The surface this binder covered ran across a largely hydrophobic strand, the helices on either side of it and a nearby loop region. It belonged to a bacterial short subunit dehydrogenase, possibly a single domain of the full protein.

Target sequence: MTQAALPILRAQGHGHIIQLSSVLGVWSLPTLGIYNATKFAVEGLSEALASEVKDFGIHVTLIEPNGYKTEFGGSSAVFGDQLDVYNPLKESLTKIEGLGPDDYGTPEATVPAILTLIDSENPPLRLFLGKLGYVKTERVYGEKLQQWKEWKDVSEAAHG

The starting design was a helical minibinder of 75 residues: MTLDELLDEYGITDPENREIIRFALEEQRELSELLADAVGPVIGPEEAQRLFQGPYDDYEEKARAVLRPVKAMLQ

Computed backbone of the complex, before any changes:
Amino acid sequence: MTQAALPILRAQGHGHIIQLSSVLGVWSLPTLGIYNATKFAVEGLSEALASEVKDFGIHVTLIEPNGYKTEFGGSSAVFGDQLDVYNPLKESLTKIEGLGPDDYGTPEATVPAILTLIDSENPPLRLFLGKLGYVKTERVYGEKLQQWKEWKDVSEAAHG
Amino acid sequence: MTLDELLDEYGITDPENREIIRFALEEQRELSELLADAVGPVIGPEEAQRLFQGPYDDYEEKARAVLRPVKAMLQ
Repeated sequence: MTQAALPILRAQGHGHIIQLSSVLGVWSLPTLGIYNATKFAVEGLSEALASEVKDFGIHVTLIEPNGYKTEFGGSSAVFGDQLDVYNPLKESLTKIEGLGPDDYGTPEATVPAILTLIDSENPPLRLFLGKLGYVKTERVYGEKLQQWKEWKDVSEAAHG
Repeated sequence: MTLDELLDEYGITDPENREIIRFALEEQRELSELLADAVGPVIGPEEAQRLFQGPYDDYEEKARAVLRPVKAMLQ
């Protein structure tokens, strides 16, 4: 039976909470709106939590993996091959984004990353697992910042 | 309560939406357990479980926290 961890961590004055999300909690893909919305919810909840617990010396890290091979425990690690009902999701990542077999991470490579995170004195709020998070995130968020900049005068005038 | 029962409680009836949301929530749990098991031999299994538990008392509480905003989006 699992006890609530947060009151214990607050009493200790230190700790680390790790939450599993996805690169698809950071940016979205066509046809994956509900999946994206679910992972974006994890992102928002965890970021708010991080702000709330910071003064107690508690760190929060969102783990944001890209796709990992099905031998990652035999489960559908984002886009495993185990369930036919998830074929549209897998097709969207595999075909639409041009993902091949080498674009999927290996589970063994995640252990050193997690250990480095746990040993850090100053862990990040977000940690990508795998190489694909950085490639698309820089472009997508660069485009967002540029669009906000281009419309700044309109937006500020709307304040009155 | 089962995940299917939670989906019913939140009025998520579209079969495709149910499958996608079920997959996303089960994936989160399974990945957390996998990562905890992978680092457990190095840091201790109890510490590994505590790190990946998060702020929630159990899986049902975690699932409800995610289902609430997802339900609002579907309406």

All the structures and binding effects here were model predictions, and experiments might show something different. Each round mutated the parent sequence, meaning the best design up to that point, and was compared with it.

## Round 1: L35K/Q53L

We began with L35K/Q53L. Binder L35, in helix 2, had rested on target L20, while Q53, in helix 3, only grazed target T2, Q3 and Q19.

The double mutant was classed as strongly affinity-reducing in the prediction. The model could no longer place the binder reliably. Putting a charged lysine against a hydrophobic strand was a plausible cause, though Q53L may have contributed.

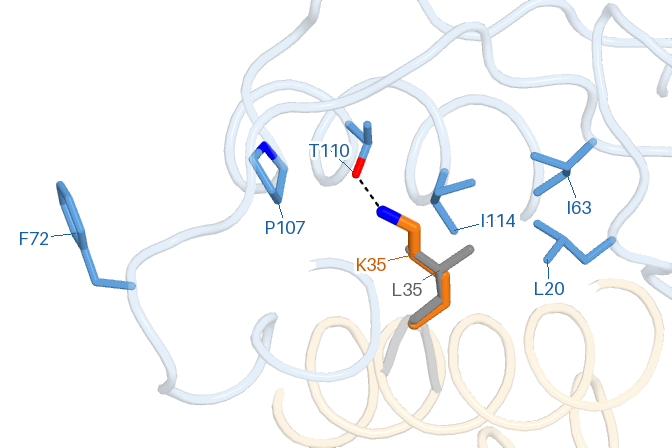
L35K near target L20, T110 and I114, with the old side chain in gray, the new one in orange and target residues in blue. Throughout, dashed lines are the polar contacts of just the one model drawn; the description keeps to bonds found in a majority of the models.

## Round 2: Y59F/K62Q

Y59F/K62Q changed two residues in binder helix 4. Y59 had no lasting contact with the target, and K62 merely brushed target Q19.

In this binder, the pair was predicted to boost binding greatly, and it became the parent sequence. Neither new residue held a contact. Elsewhere, binder V39 traded target L115 for V111, and binder F52 reached target I114. The effect may have been indirect, since the contacts left its size unexplained.

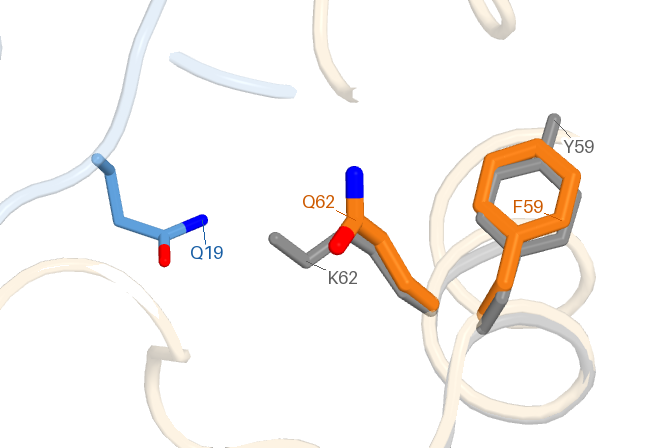
Y59F and K62Q, with target Q19.

## Round 3: V42E

Consider V42E, in binder helix 2, where the valine had leaned on target L115.

Relative to the parent sequence, predicted affinity was neither raised nor lowered, so valine stayed. The glutamate still lay against L115. Presumably its methylene groups supplied that contact while the charge remained in water.

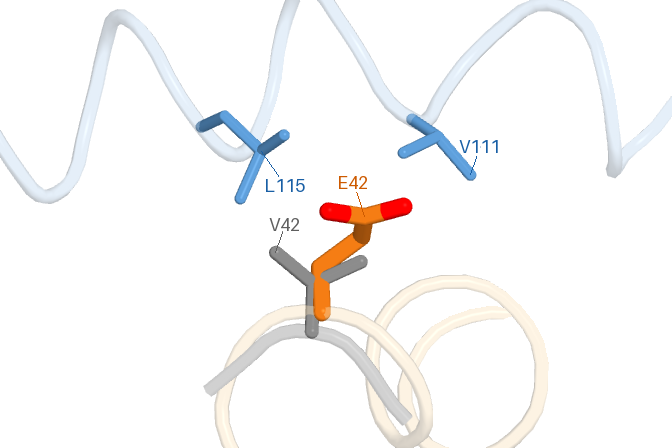
V42E, with target V111 and L115.

## Round 4: N17L/V39G

N17L/V39G altered two distant points on helix 2. Binder N17 had touched target I34, and V39 had sat against target V111 and I114.

The prediction put this mutant among the severely affinity-reducing ones, and it yielded no dependable pose. Glycine removes a hydrophobic side chain and tends to destabilize helices, which made V39G a likely contributor, but it was never separated from N17L.

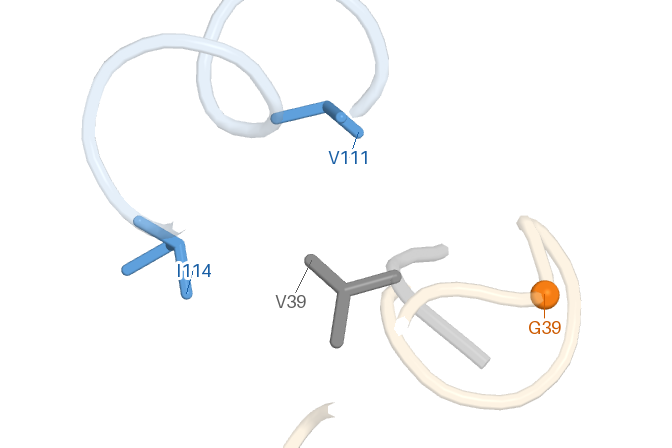
V39G laid onto the earlier design's pose, with target V111 and I114.

## Round 5: A24S

A24S added a hydroxyl in helix 2. The alanine had nestled against target Y35 and T38, with a backbone hydrogen bond to target K39.

This mutation was predicted to boost binding and joined the parent sequence. Serine preserved those contacts and added hydrogen bonds to T38 and K39. The likely explanation was that it was small enough to fit and found polar partners already within reach.

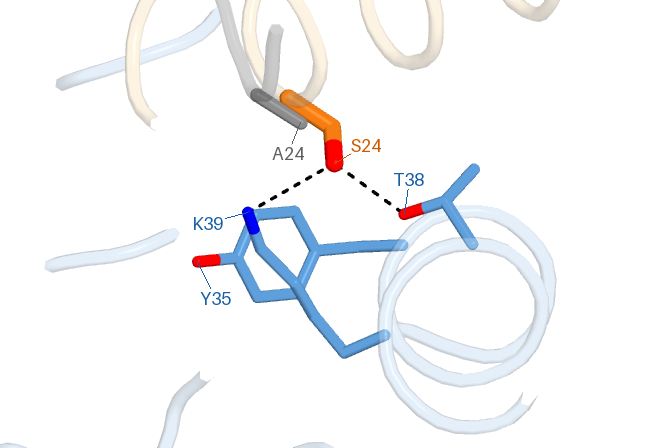
A24S, with target Y35, T38 and K39.

## Round 6: I20L/A65G

Take I20L/A65G next. Binder I20, in helix 2, had been in close contact with target I34 and Y35, whereas A65, in helix 4, skimmed target L45.

Modelled affinity fell below that of the parent sequence. The new leucine lost I34 and only grazed target T31, L32 and Y35, while the glycine still skimmed L45. A beta-branched shape may have fitted position 20 better, although glycine could also have weakened helix 4.

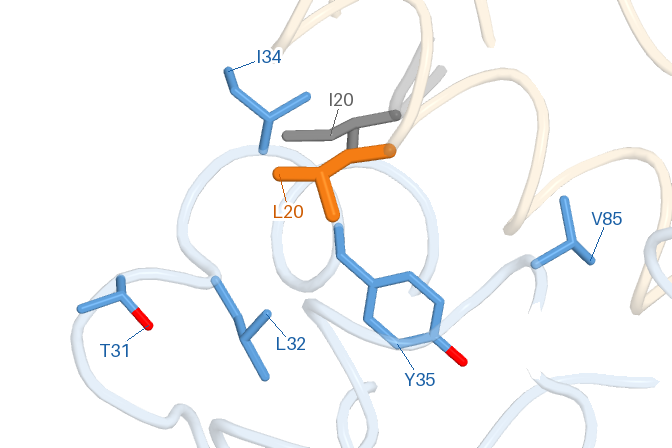
I20L, with target T31, L32, I34 and Y35.

## Round 7: F23H

F23H swapped one ring for another in helix 2, where the phenylalanine had lain against target Y35 and Y86.

Its computed classification was affinity-neutral, and it was not retained. Histidine kept Y35 and exchanged Y86 for target F79 and L83. The site apparently accepted a smaller, more polar ring.

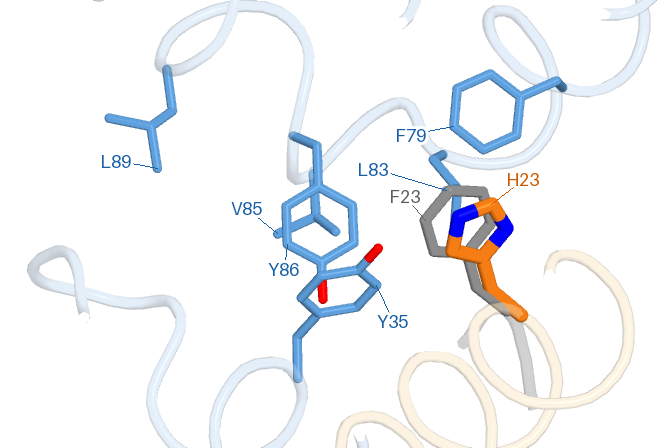
F23H, with target Y35, F79, L83 and Y86.

## Round 8: E27F/S32W/L35V

E27F/S32W/L35V fell entirely within helix 2. Binder E27 had hydrogen-bonded to target Y35 and formed a salt bridge with target K39. S32 and L35 had both touched target L20, with L35 also reaching target T110.

Together they were predicted to reduce binding drastically, and no convincing complex emerged. Phenylalanine could make neither polar bond, tryptophan may have been too bulky, and valine had less reach than leucine. Any of these could have mattered.

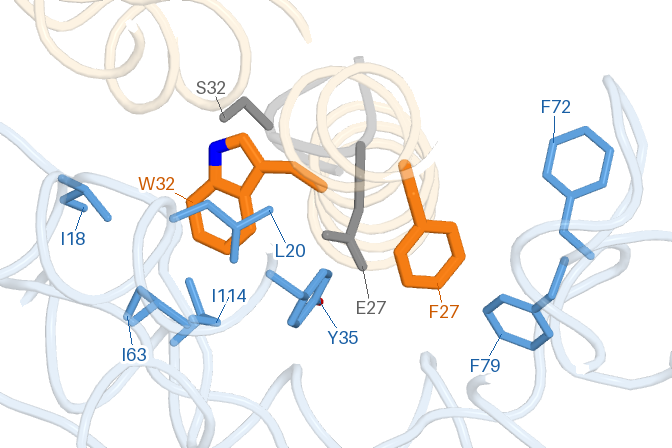
E27F and S32W, with target residues including L20, Y35 and F79.

## Round 9: E30I/D57L

Now consider E30I/D57L. Binder E30, in helix 2, had no persistent target contact, and D57, in the loop after helix 3, had rested on target A4.

Predicted affinity was far lower than for the parent sequence. I30 found no partner, and L57 only brushed target T2 and L45. Binder L35 moved from target L20 to I114 and L129, and binder L51 lost target H16 and its backbone bond to target I18. This suggested a shift away from the strand, perhaps through an altered loop.

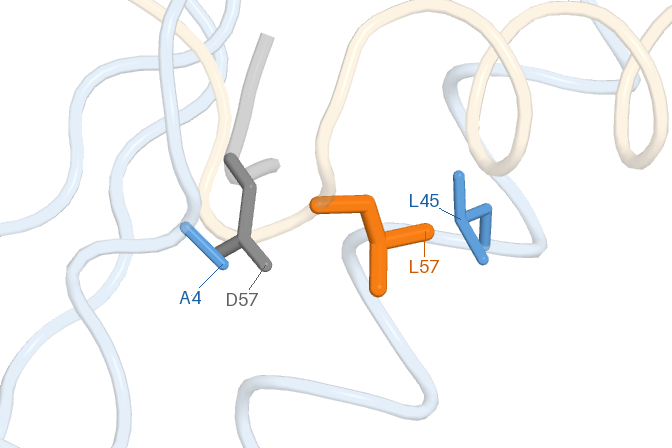
D57L, with the old binder laid onto the new pose and target A4 and L45 drawn.

## Round 10: P55L/D57N/A65K

P55L/D57N/A65K involved that loop and helix 4. Binder P55 had fitted among target L6, I17, Q19 and L49, D57 had touched target A4, and A65 had grazed target L45.

The mutant was classed as heavily affinity-reducing in the model. L55 met target Q19 and L20 instead, N57 had no steady partner, and K65 lightly touched target Q3 and L45. Proline and aspartate both often shape turns, so losing them may have displaced the loop.

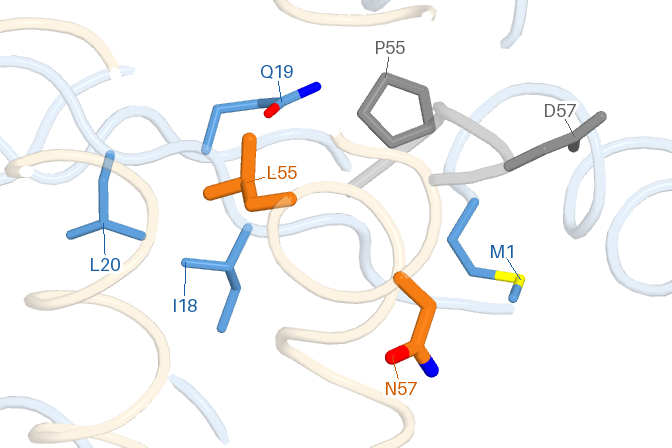
P55L and D57N, with the old binder laid onto the new pose and target M1, I18, Q19 and L20 drawn.

## Round 11: Q28H/A38S

Q28H/A38S returned to helix 2. Binder Q28 had lain against target L20 and hydrogen-bonded to its backbone, while A38 just reached target V111.

In this binder, the combination was predicted to reduce binding. Histidine preserved both interactions, and serine skimmed target P107, E108, T110 and V111. Despite some gains elsewhere, binder L35 lost target L20, and L51 again lost target H16 and the backbone bond to I18. A loosened hold on the strand may have been the cost.

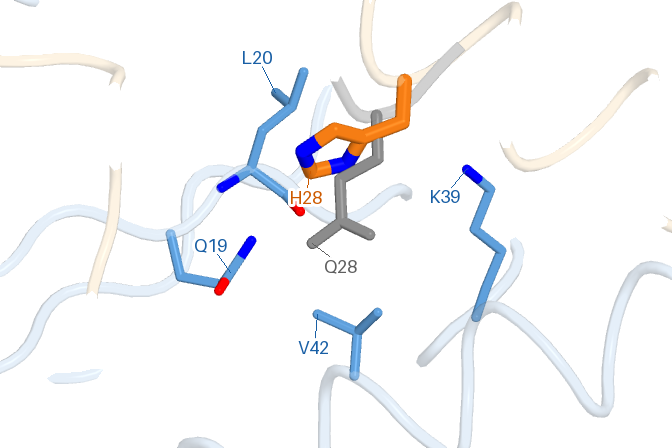
Q28H, with target Q19, L20, K39 and V42.

## Round 12: M73V

Take M73V, in binder helix 4, where the methionine had reached target A37.

Against the parent sequence, expected affinity was essentially unchanged, and methionine stayed. The shorter valine made no lasting contact, implying that this peripheral interaction contributed little.

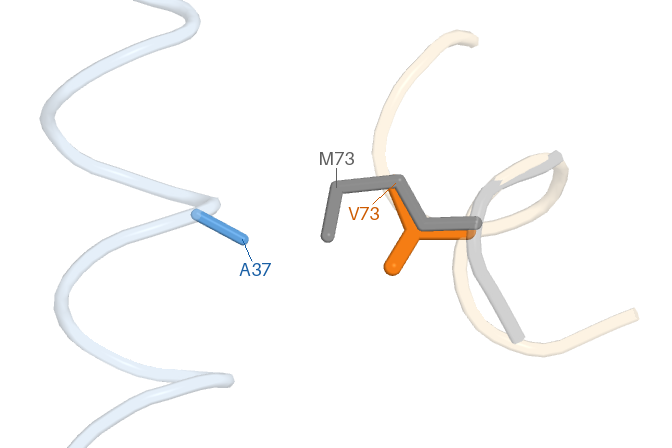
M73V, with target A37.

## Round 13: L34Q/L51M/V66I

L34Q/L51M/V66I spanned helices 2, 3 and 4. Binder L34 had no regular partner. L51 had contacted target H16, I18 and I118, bonding backbone to backbone with I18, and V66 had touched target T38.

The predicted classification was affinity-enhancing, and all three entered the parent sequence. Q34 brushed target Q82, M51 preserved the leucine's interactions, and I66 added target V42. Binder L35, A38 and V39 also gained target I114, V111 and I118, respectively, while P55 lost target L6. Fuller hydrophobic packing was a reasonable explanation, but no single mutation could take the credit.

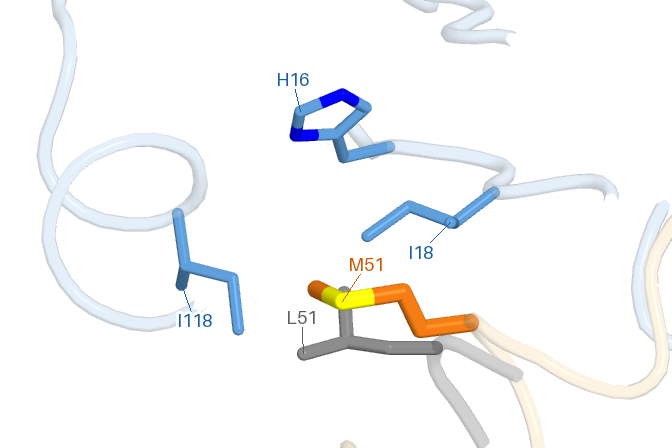
L51M, with target H16, I18 and I118.

## Round 14: S32D/L74F

Next came S32D/L74F. Binder S32, in helix 2, now only grazed target L20, and L74, in helix 4, rested on target I34.

The pair was predicted to reduce binding sharply. Both new residues kept those contacts, but binder S24 lost its hydrogen bonds to target K39, which bonded to binder Q28 instead, and L35 lost target I114. A charge beside L20 or a larger ring at I34 may have nudged helix 2 out of place.

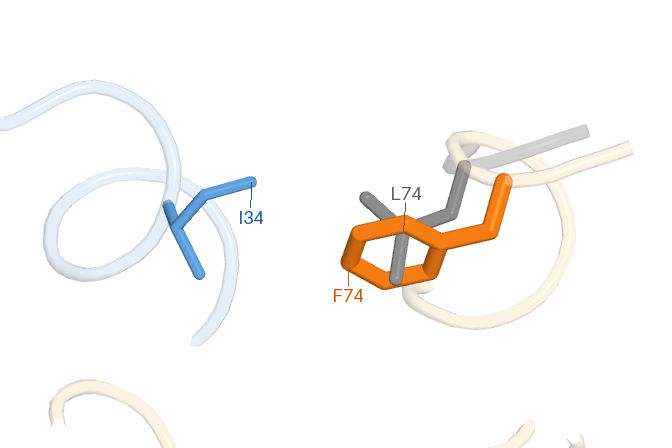
L74F, with target I34.

## Round 15: E30H/V39I

Consider E30H/V39I, both in helix 2. Binder E30 had lightly touched target F79, Q82 and L83, and V39 had pressed on target I114, L115 and I118.

Computed affinity stayed level with the parent sequence, which was kept. H30 settled against Q82 and L83, while I39 retained I114 and L115 but lost I118. Isoleucine seemed a workable hydrophobic substitute, though a gain and a loss could have cancelled.

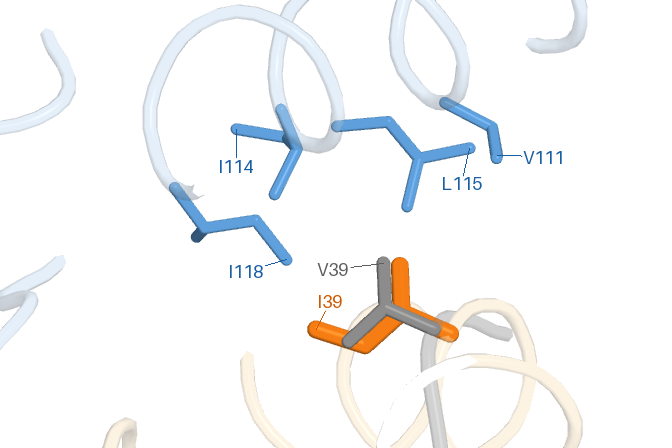
V39I, with target V111, I114, L115 and I118.

## Round 16: L31I/F52M/Y56R

L31I/F52M/Y56R changed helix 2, helix 3 and the following loop. Binder L31 had contacted target L20 and F79, F52 had covered target I18 and L20, and Y56 had brushed target Q19 and L45.

The model classed this mutant as affinity-reducing. I31 kept only L20, M52 kept only I18, and R56 had no stable partner. Binder L35, A38 and V39 also lost the contacts gained in round 13. Thinner hydrophobic coverage, perhaps from losing the phenyl ring, was a plausible reason.

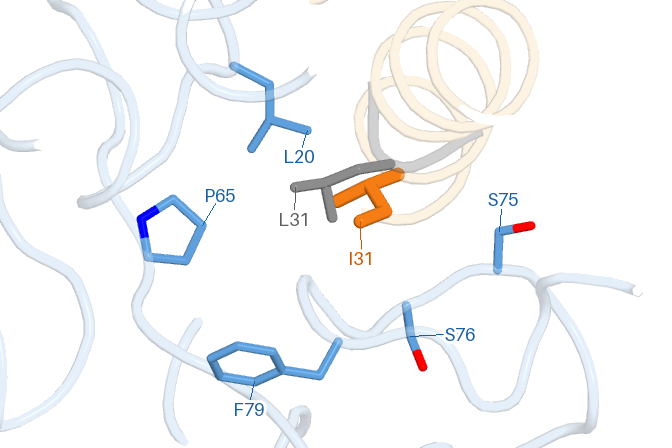
L31I, with target residues including L20, P65 and F79.

## Round 17: I21L/P55N/D58N

In I21L/P55N/D58N, the helix 2 residue I21 had touched target I34. In the binder's loop, P55 had sat on target L49 and D58 had skimmed target T2.

These mutations were predicted to reduce binding. L21 kept I34, N55 touched target L6 and L49, and N58 grazed target M1. Binder G54 even gained a backbone hydrogen bond with target A5. The contacts did not explain the decline, although losing proline's rigidity might have.

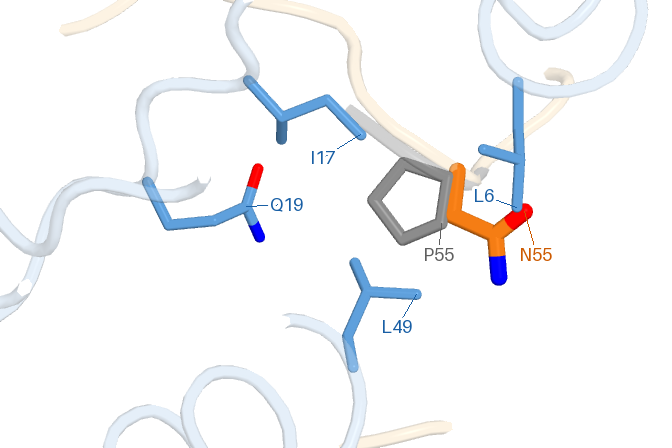
P55N, with target L6, I17, Q19 and L49.

## Round 18: I20V/E26L/L31E

Take I20V/E26L/L31E, all in helix 2. Binder I20 had contacted target I34, Y35 and P88, E26 had no steady partner, and L31 had met target L20 and F79.

Relative to the parent sequence, predicted affinity neither rose nor fell, and the mutations were dropped. V20 held I34 and Y35, consistent with a preference for beta branching. E31 kept L20 but lost F79, while L26 picked up F79 and target Q82, possibly compensating.

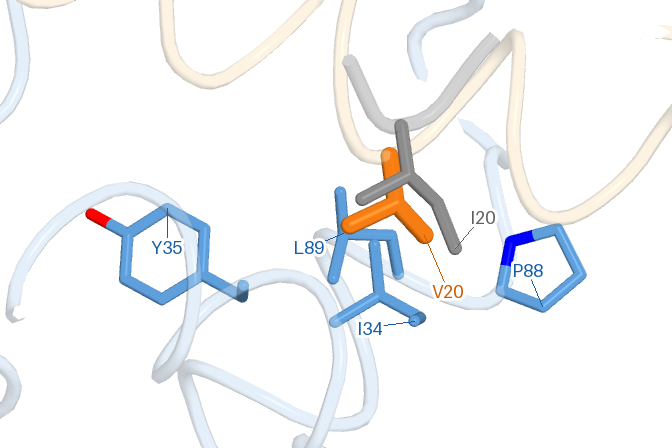
I20V, with target I34, Y35 and P88.

## What this target wanted

The best design came from round 13 and carried A24S/L34Q/L51M/Y59F/K62Q/V66I. It had a confidently modelled interface and was predicted to bind far better than the starting design.

Final sequence: MTLDELLDEYGITDPENREIIRFSLEEQRELSEQLADAVGPVIGPEEAQRMFQGPYDDFEEQARAILRPVKAMLQ

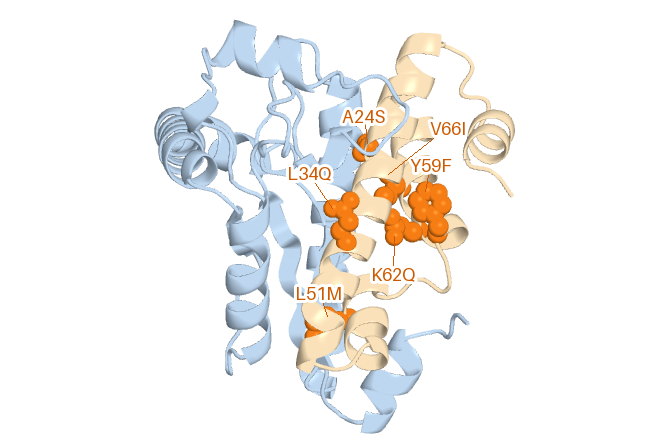
The final complex, with the target in pale blue, the binder in pale orange and side chains that differ from the start as orange spheres.

The predictions favored hydrophobic cover over target I18, L20 and the helix bearing I114 and I118. Binder L35, V39, M51 and F52 supplied it, with the backbone of position 51 bonded to target I18. Around target I34, T38 and V42, they favored aliphatic side chains, including a beta-branched one at binder position 20 and, as part of a triple mutation, isoleucine at 66.

Target Y35, T38 and K39 called for polar partners. A small hydroxyl-bearing residue at binder position 24 gave the only predicted gain traced to a single mutation, alongside the hydrogen bond and salt bridge of binder E27. Positions 23, 42 and 73 each tolerated the substitution tried. The F59/Q62 pair was favored despite making no steady target contact.

The predictions argued against charge or shortening at binder position 35, glycine at 39, bulk or negative charge at 32, and replacing E27, P55 or D57. Those warnings all came from combined mutations, so they remained inferences about the individual positions.